User: My target is a DUF721 domain-containing protein from Chlamydiota: MGKPYSRTPRYYDGTGVTTHRINDLLPDVLSKIGEVYQQRSDLILTMWPSIIGPKLAAMTQAVSFSEGVLVVKVKNSTLYSLLSQNDKPRILSQLRQKFPHVEIKTISFRIG

My starting design is a 71-residue minibinder: SLVDDVRDLRREVRRVARRHPDEEIEYILYMVERLLEFAKRVSSARQERNAREFLNVLREMVEDYKRRANQ

Backbone model:
């Protein structure tokens, strides 16, 4: 007389399996994302001489790019003054042209 | 004097830019003009030494450009 019992497995219908696979892949995906960001940062530092020109690049050192800020050490105080006061908008424009998918907020010039 | 030396370079770069107008020589001219403004305000031996080091680099850039442009 009883109504047939439910045969549908409701509690563990594969969400556990799907979640398990996603959790297994997250470390690999996060690692690859980190590698892409590091590669972009390294590429920006490597391309600095092509932005500023090789002769002026010899008086500078692109040291880091993090959180949208490119840090450039400048070995000559006269060049430091000129880059800081006059040339920053042009350099930012050229950087953004070459790296349109990277957020570049500013350049921090430092003597050193 | 430093100012005279920078003015001499500006004259040379202007001459080159009239004969070979392009972005590279125009950027060099821009930097020479900024150096001239800086040179007028130099007040110490250290500032002058750093300005002359930069002037020498700009001179090298001009000579390298002229070599390539003269082919």
């Amino acid at each position: 007389m009883g109504k047939p019992y439910s045969r549908t497995p409701r509690y563990y219908d594969g969400t556990g399996v799907t979640t398990h696979r996603i959790n297994d892949l997250l470390p690999d995906v996060l690692s690859k994302i980190g590698e892409v960001y590091q590669q972009r940062s390294d590429l920006i530092l490597t391309m600095w001489p092509s932005i500023i020109g090789p002769k002026l690049a010899a008086m500078t050192q692109a040291v880091s790019f993090s959180e949208g800020v490119l840090v450039v050490k400048v070995k000559n105080s006269t060049l430091y003054s000129l880059l800081s006061q006059n040339d920053k908008p042009r350099i930012l424009s050229q950087l953004r042209q070459k790296f349109p998918h990277v957020e570049i907020k500013t350049i921090s010039f430092r003597i050193g | 004097s430093l100012v005279d030396d920078v003015r001499d370079l500006r004259r040379e770069v202007r001459r080159v830019a009239r004969r070979h107008p392009d972005e590279e020589i125009e950027y060099i001219l821009y930097m020479v003009e900024r150096l001239l403004e800086f040179a007028k305000r130099v007040s110490s031996a250290r500032q002058e030494r750093n300005a002359r080091e930069f002037l020498n680099v700009l001179r090298e850039m001009v000579e390298d450009y002229k070599r390539r442009a003269n082919q």

Where do they meet?

Model: The site is mostly helical, with the target's hydrophobic L56, M59, L79 and L82 alongside K55, N76, S77, T78, N86, D87 and R90. The binder presents Y27, Y30, M31, R34 and F38 from helix 2, and N50, A51, E53, F54, V57 and M61 from helix 3. All structures and binding outcomes here are computed, not measured. Each design is compared with the template, the best design so far.

User: Following F38Y+F54Y+M61F, how does the binder compare with the start?

Model: It is predicted to bind far worse. In the template, F38 rests on target T78, M61 on K55 and L56, and F54 among L56, M59, T78, L79 and L82. The variant cannot be placed reliably. Crowding is plausible, but no single substitution can be blamed.

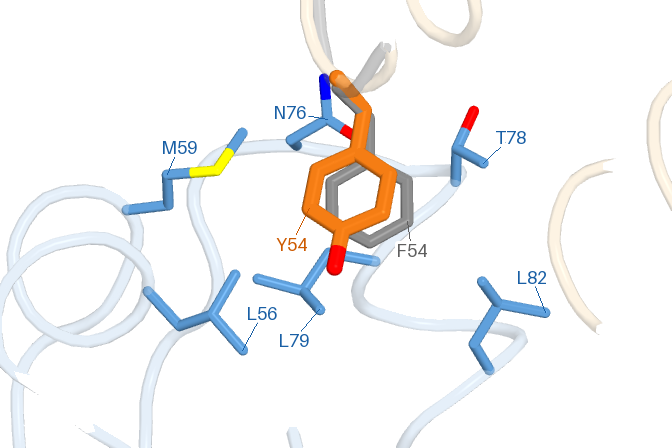
F54Y overlaid on the template's pose, with the old side chain gray, the new one orange, and target residues including L56, M59 and L79 blue. These views use one predicted model apiece and draw its polar contacts as dashes; the text follows the consensus of the predictions, so the two can differ.

User: Should I prioritize R34E+E53R+F54L?

Model: No, predicted binding falls sharply. The template's R34 lies against target L82 and N86, while E53 touches M59 and hydrogen-bonds to N76. Reversing both charges while shrinking F54 leaves no dependable binding arrangement, and the three effects cannot be separated.

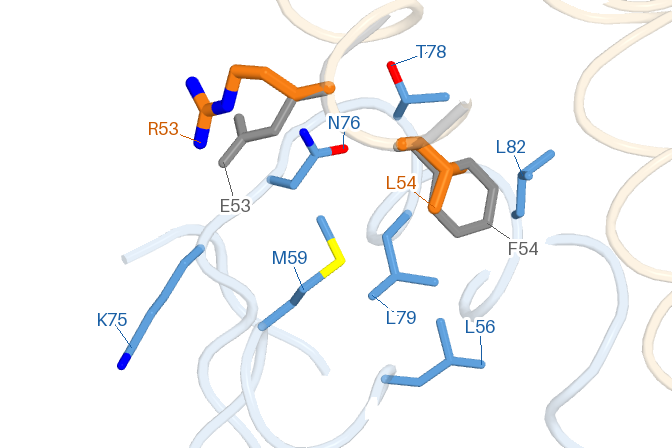
F54L and E53R overlaid on the template's pose, with target M59, K75, N76 and L79.

User: Does R34M strengthen binding?

Model: No, modelled binding gets weaker. Methionine still meets target L82 and N86, while binder M31 shifts from L82 to L56. Arginine's polar tip may suit the area around N86 better, though the contacts don't establish that.

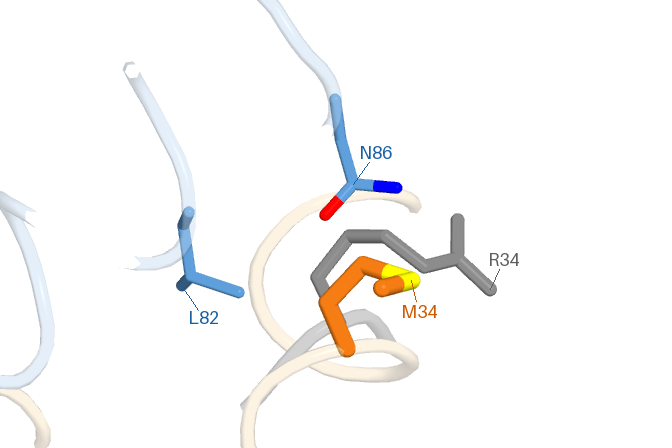
R34M beside target L82 and N86.

User: Does R34E+Q47H+F54H bind more tightly than the template?

Model: No, it is expected to bind far less tightly, and no trustworthy complex emerges. Binder Q47, on helix 3, only grazes target T78 to begin with. Putting polar histidine into F54's hydrophobic surroundings is a plausible cost, as is reversing the charge at 34.

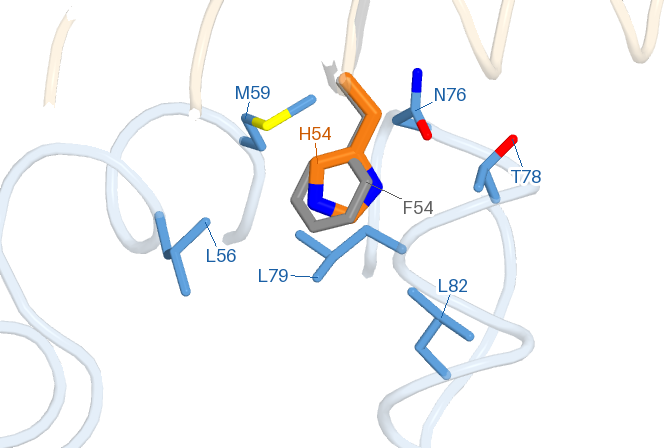
F54H overlaid on the template's pose, among target L56, M59, L79 and L82.

User: Is L35F+F54Q+M61A harmful or helpful?

Model: Very harmful in the prediction, and the binder sits differently. L35, on helix 2, brushes target T78 and L82, whereas F35 finds no consistent partner. Q54 only skims N86, and A61 lands on L82 instead of K55 and L56. Losing two large hydrophobic side chains probably unseats helix 3.

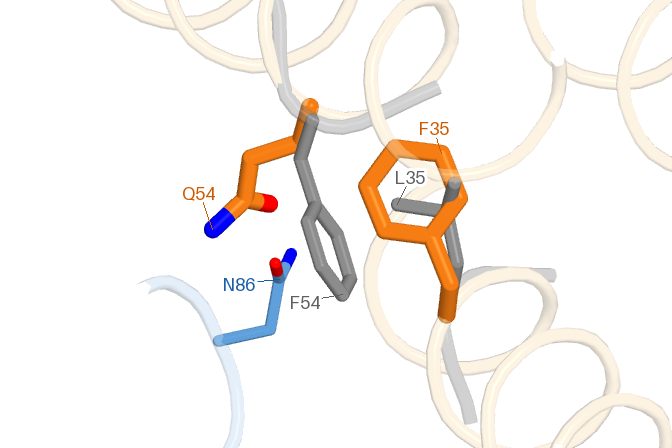
F54Q and L35F with target N86, the old binder overlaid on the new pose.

User: How does Y27E compare with the template?

Model: It is predicted to bind worse. Y27 lies against target L56, D87 and R90 and hydrogen-bonds to D87. Glutamate trades all this for a hydrogen bond to Q94, perhaps because an acid is unwelcome beside D87.

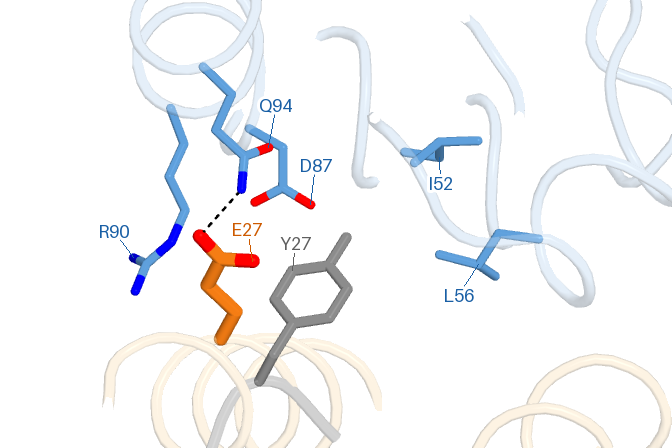
Y27E with target L56, D87, R90 and Q94.

User: Should I prioritize Y27L?

Model: No, computed binding drops steeply, and the binder's placement becomes uncertain. Leucine has neither tyrosine's reach nor its hydroxyl for bonding to target D87, which suggests that hydrophobicity alone is insufficient here.

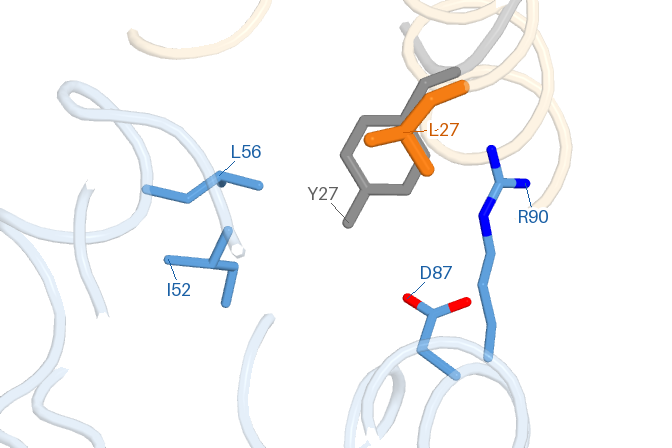
Y27L with target I52, L56, D87 and R90.

User: Does R34V+F38D+V57I strengthen binding?

Model: No, predicted binding weakens. V34 keeps target L82 but loses N86, D38 adds a hydrogen bond to T78, and I57 touches K55 and M59 just as valine does. Binder Y30 gains contacts with L82 and N86, but N50 loses its bond to S77 and F54 leaves L82. Which substitution costs most is unresolved.

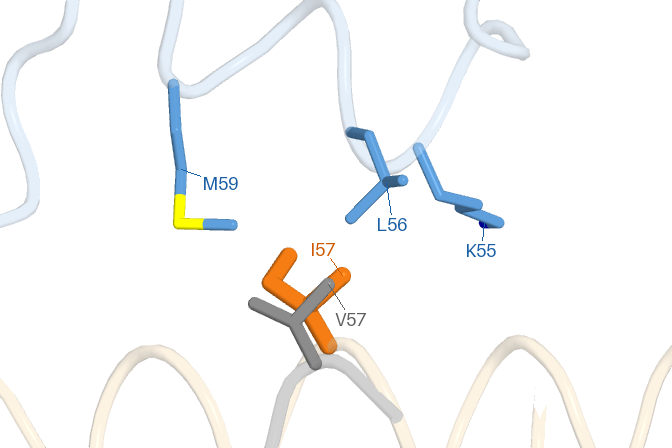
V57I beside target K55, L56 and M59.

User: Does F38I bind more tightly than the template?

Model: Yes, it is predicted to, and it becomes the template. Isoleucine rests on target T78 as phenylalanine does, while binder M31 gains contact with L56 and E60 with K55. A smaller side chain may let the helices settle better, although the D38 design shows that shrinking it guarantees nothing.

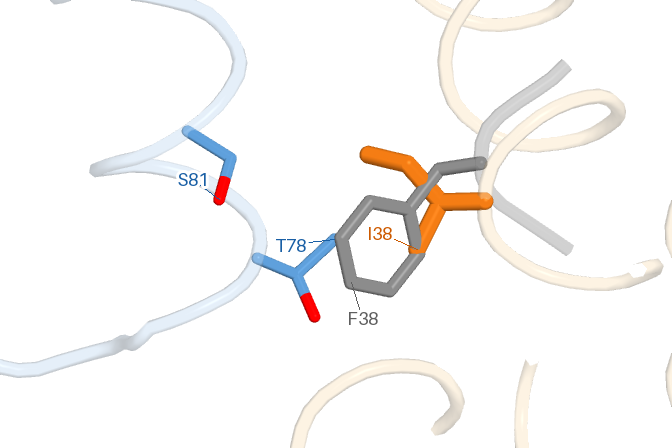
F38I beside target T78 and S81.

User: Is Y27D harmful or helpful on this template?

Model: Harmful, as modelled. Tyrosine here touches and hydrogen-bonds to both D87 and R90 of the target. Aspartate forms a salt bridge with R90 but loses D87, so one charge pair apparently cannot replace engaging both.

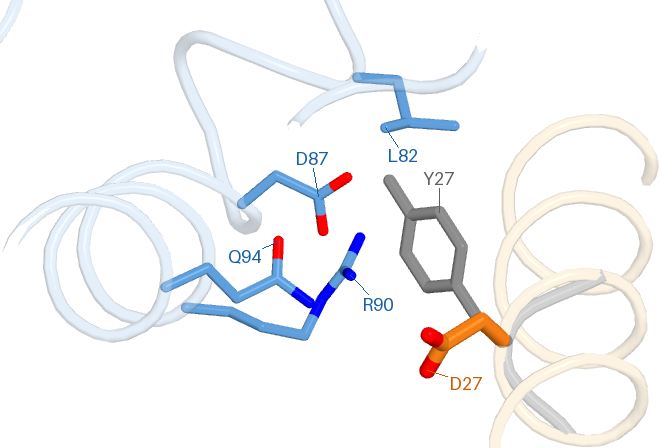
Y27D with target L82, D87, R90 and Q94.

User: Following I38H+N50D+F54L, how does the binder compare?

Model: It is predicted to bind better, and all three substitutions carry forward into the template. H38 keeps contact with target T78 and adds a hydrogen bond. D50 retains the backbone bond to N76, packs against it, and bonds to both the side chain and backbone of S77, a good match for a carboxylate. L54 holds M59, T78 and L79 but gives up L56 and L82.

The new polar bonds may outweigh the lost packing, though no substitution is tested alone. F54L also appears in a far weaker design, so its companions evidently matter.

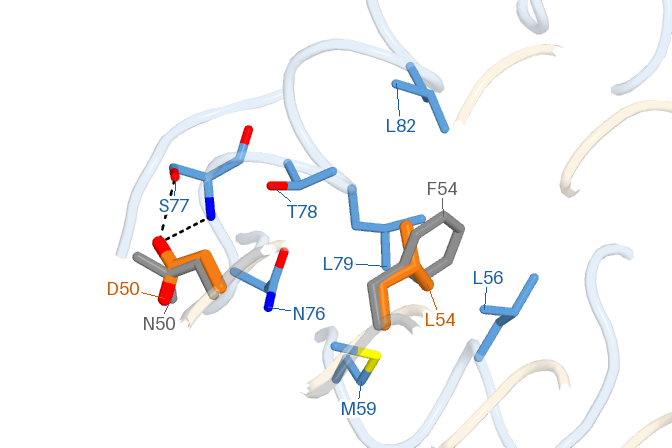
F54L and N50D with target M59, N76, S77, T78 and L79.

User: Should I prioritize Y27R?

Model: There is no particular reason to, as predicted binding is about unchanged. Arginine loses tyrosine's bonds to target D87 and R90 but reaches I52 and bonds to its backbone. Binder D64 also gains a salt bridge with K55. These gains may offset both the losses and the positive charge near R90.

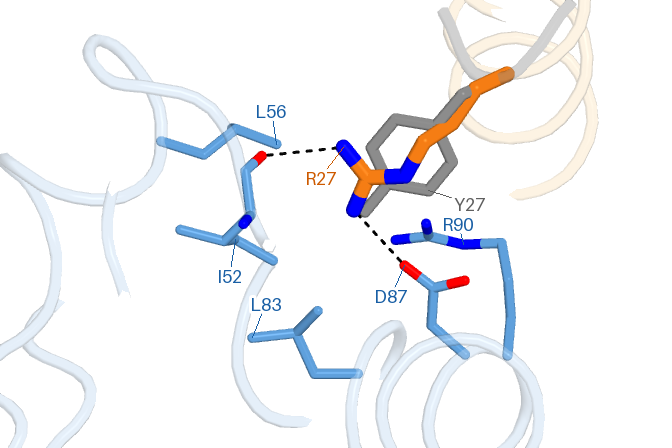
Y27R with target I52, L56, D87 and R90.

User: Does Y27M+M31Y+L54I strengthen binding?

Model: No, computed binding stays about the same, so the template stands. M27 moves to target I52. Y31, replacing a methionine on L82, contacts L56, L83 and D87 and hydrogen-bonds to D87 and R90, apparently inheriting Y27's role from one helical turn away. I54 keeps leucine's partners and adds N76.

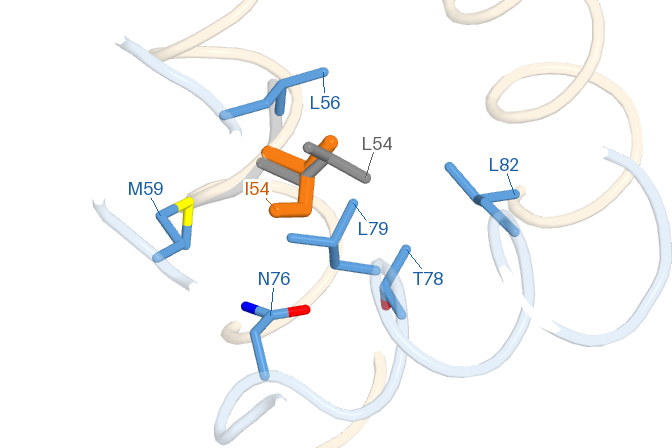
L54I among target M59, N76, T78 and L79.

User: Does L58K bind more tightly than the template?

Model: No, far less tightly in the prediction, with no reliable placement. Binder L58, on helix 3, only grazes target L56, so direct contacts explain little. Lysine may bring a charge too near the hydrophobic patch or disturb packing between the binder's own helices.

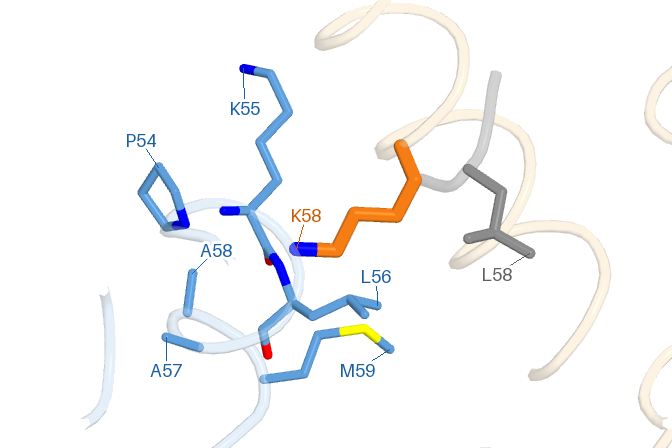
L58K overlaid on the template's pose, with target K55, L56 and M59.

User: Is M61L harmful or helpful?

Model: It is predicted to be harmful. Leucine still touches target K55 and L56, and binder E60 and D64 even gain salt bridges with K55, while Y30 loses its bond to the N86 backbone. The contacts give no clear cause, though flexible methionine may fit better than branched leucine.

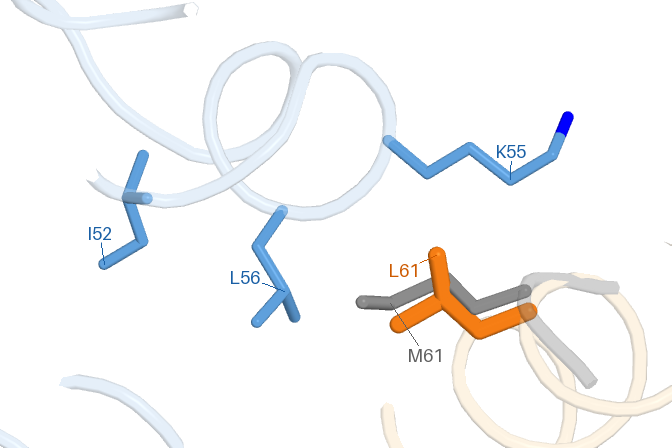
M61L beside target I52, K55 and L56.

User: How does L35V compare with the template?

Model: It is expected to bind comparably and is not carried forward. Leucine brushes target T78 and L82, and valine only L82, so there seems to be little binding to lose here.

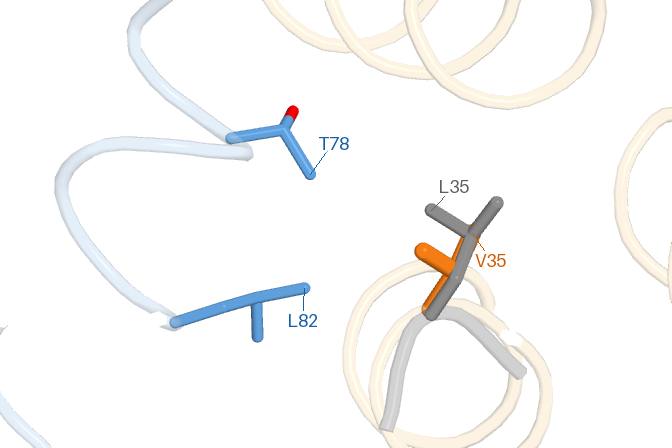
L35V with target T78 and L82.

User: Which design is best overall?

Model: The one carrying F38H+N50D+F54L relative to the start, reached by way of F38I. It is predicted to bind far better than the starting design, with a confidently modelled interface.

Its sequence is: SLVDDVRDLRREVRRVARRHPDEEIEYILYMVERLLEHAKRVSSARQERDARELLNVLREMVEDYKRRANQ

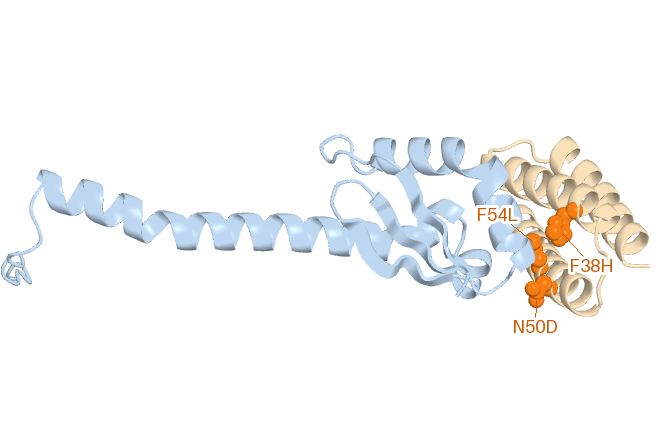
The final complex, with the target pale blue, the binder pale orange, and the substituted H38, D50 and L54 as orange spheres.

User: What does this target want from a binder?

Model: The predictions favor a hydrophobic centre with hydrogen bonds on either side. In the centre, binder M31, L54, V57 and M61 cover target L82, L79, M59, K55 and L56. Position 54 accepts phenylalanine, leucine or isoleucine in suitable company, while 61 does better with methionine than leucine.

On one side, they favor a tyrosine reaching target D87 and R90, from binder position 27 or possibly 31, although arginine at 27 does about as well through other contacts. Binder R34 is worth keeping against L82 and N86. On the other side, H38 and D50, favored together with L54, supply hydrogen bonds to target N76, S77 and T78.

The predictions argue against acids or leucine at 27, methionine at 34 and lysine at 58. Every design with a more polar residue at 54 also fares far worse, though each carries other substitutions too.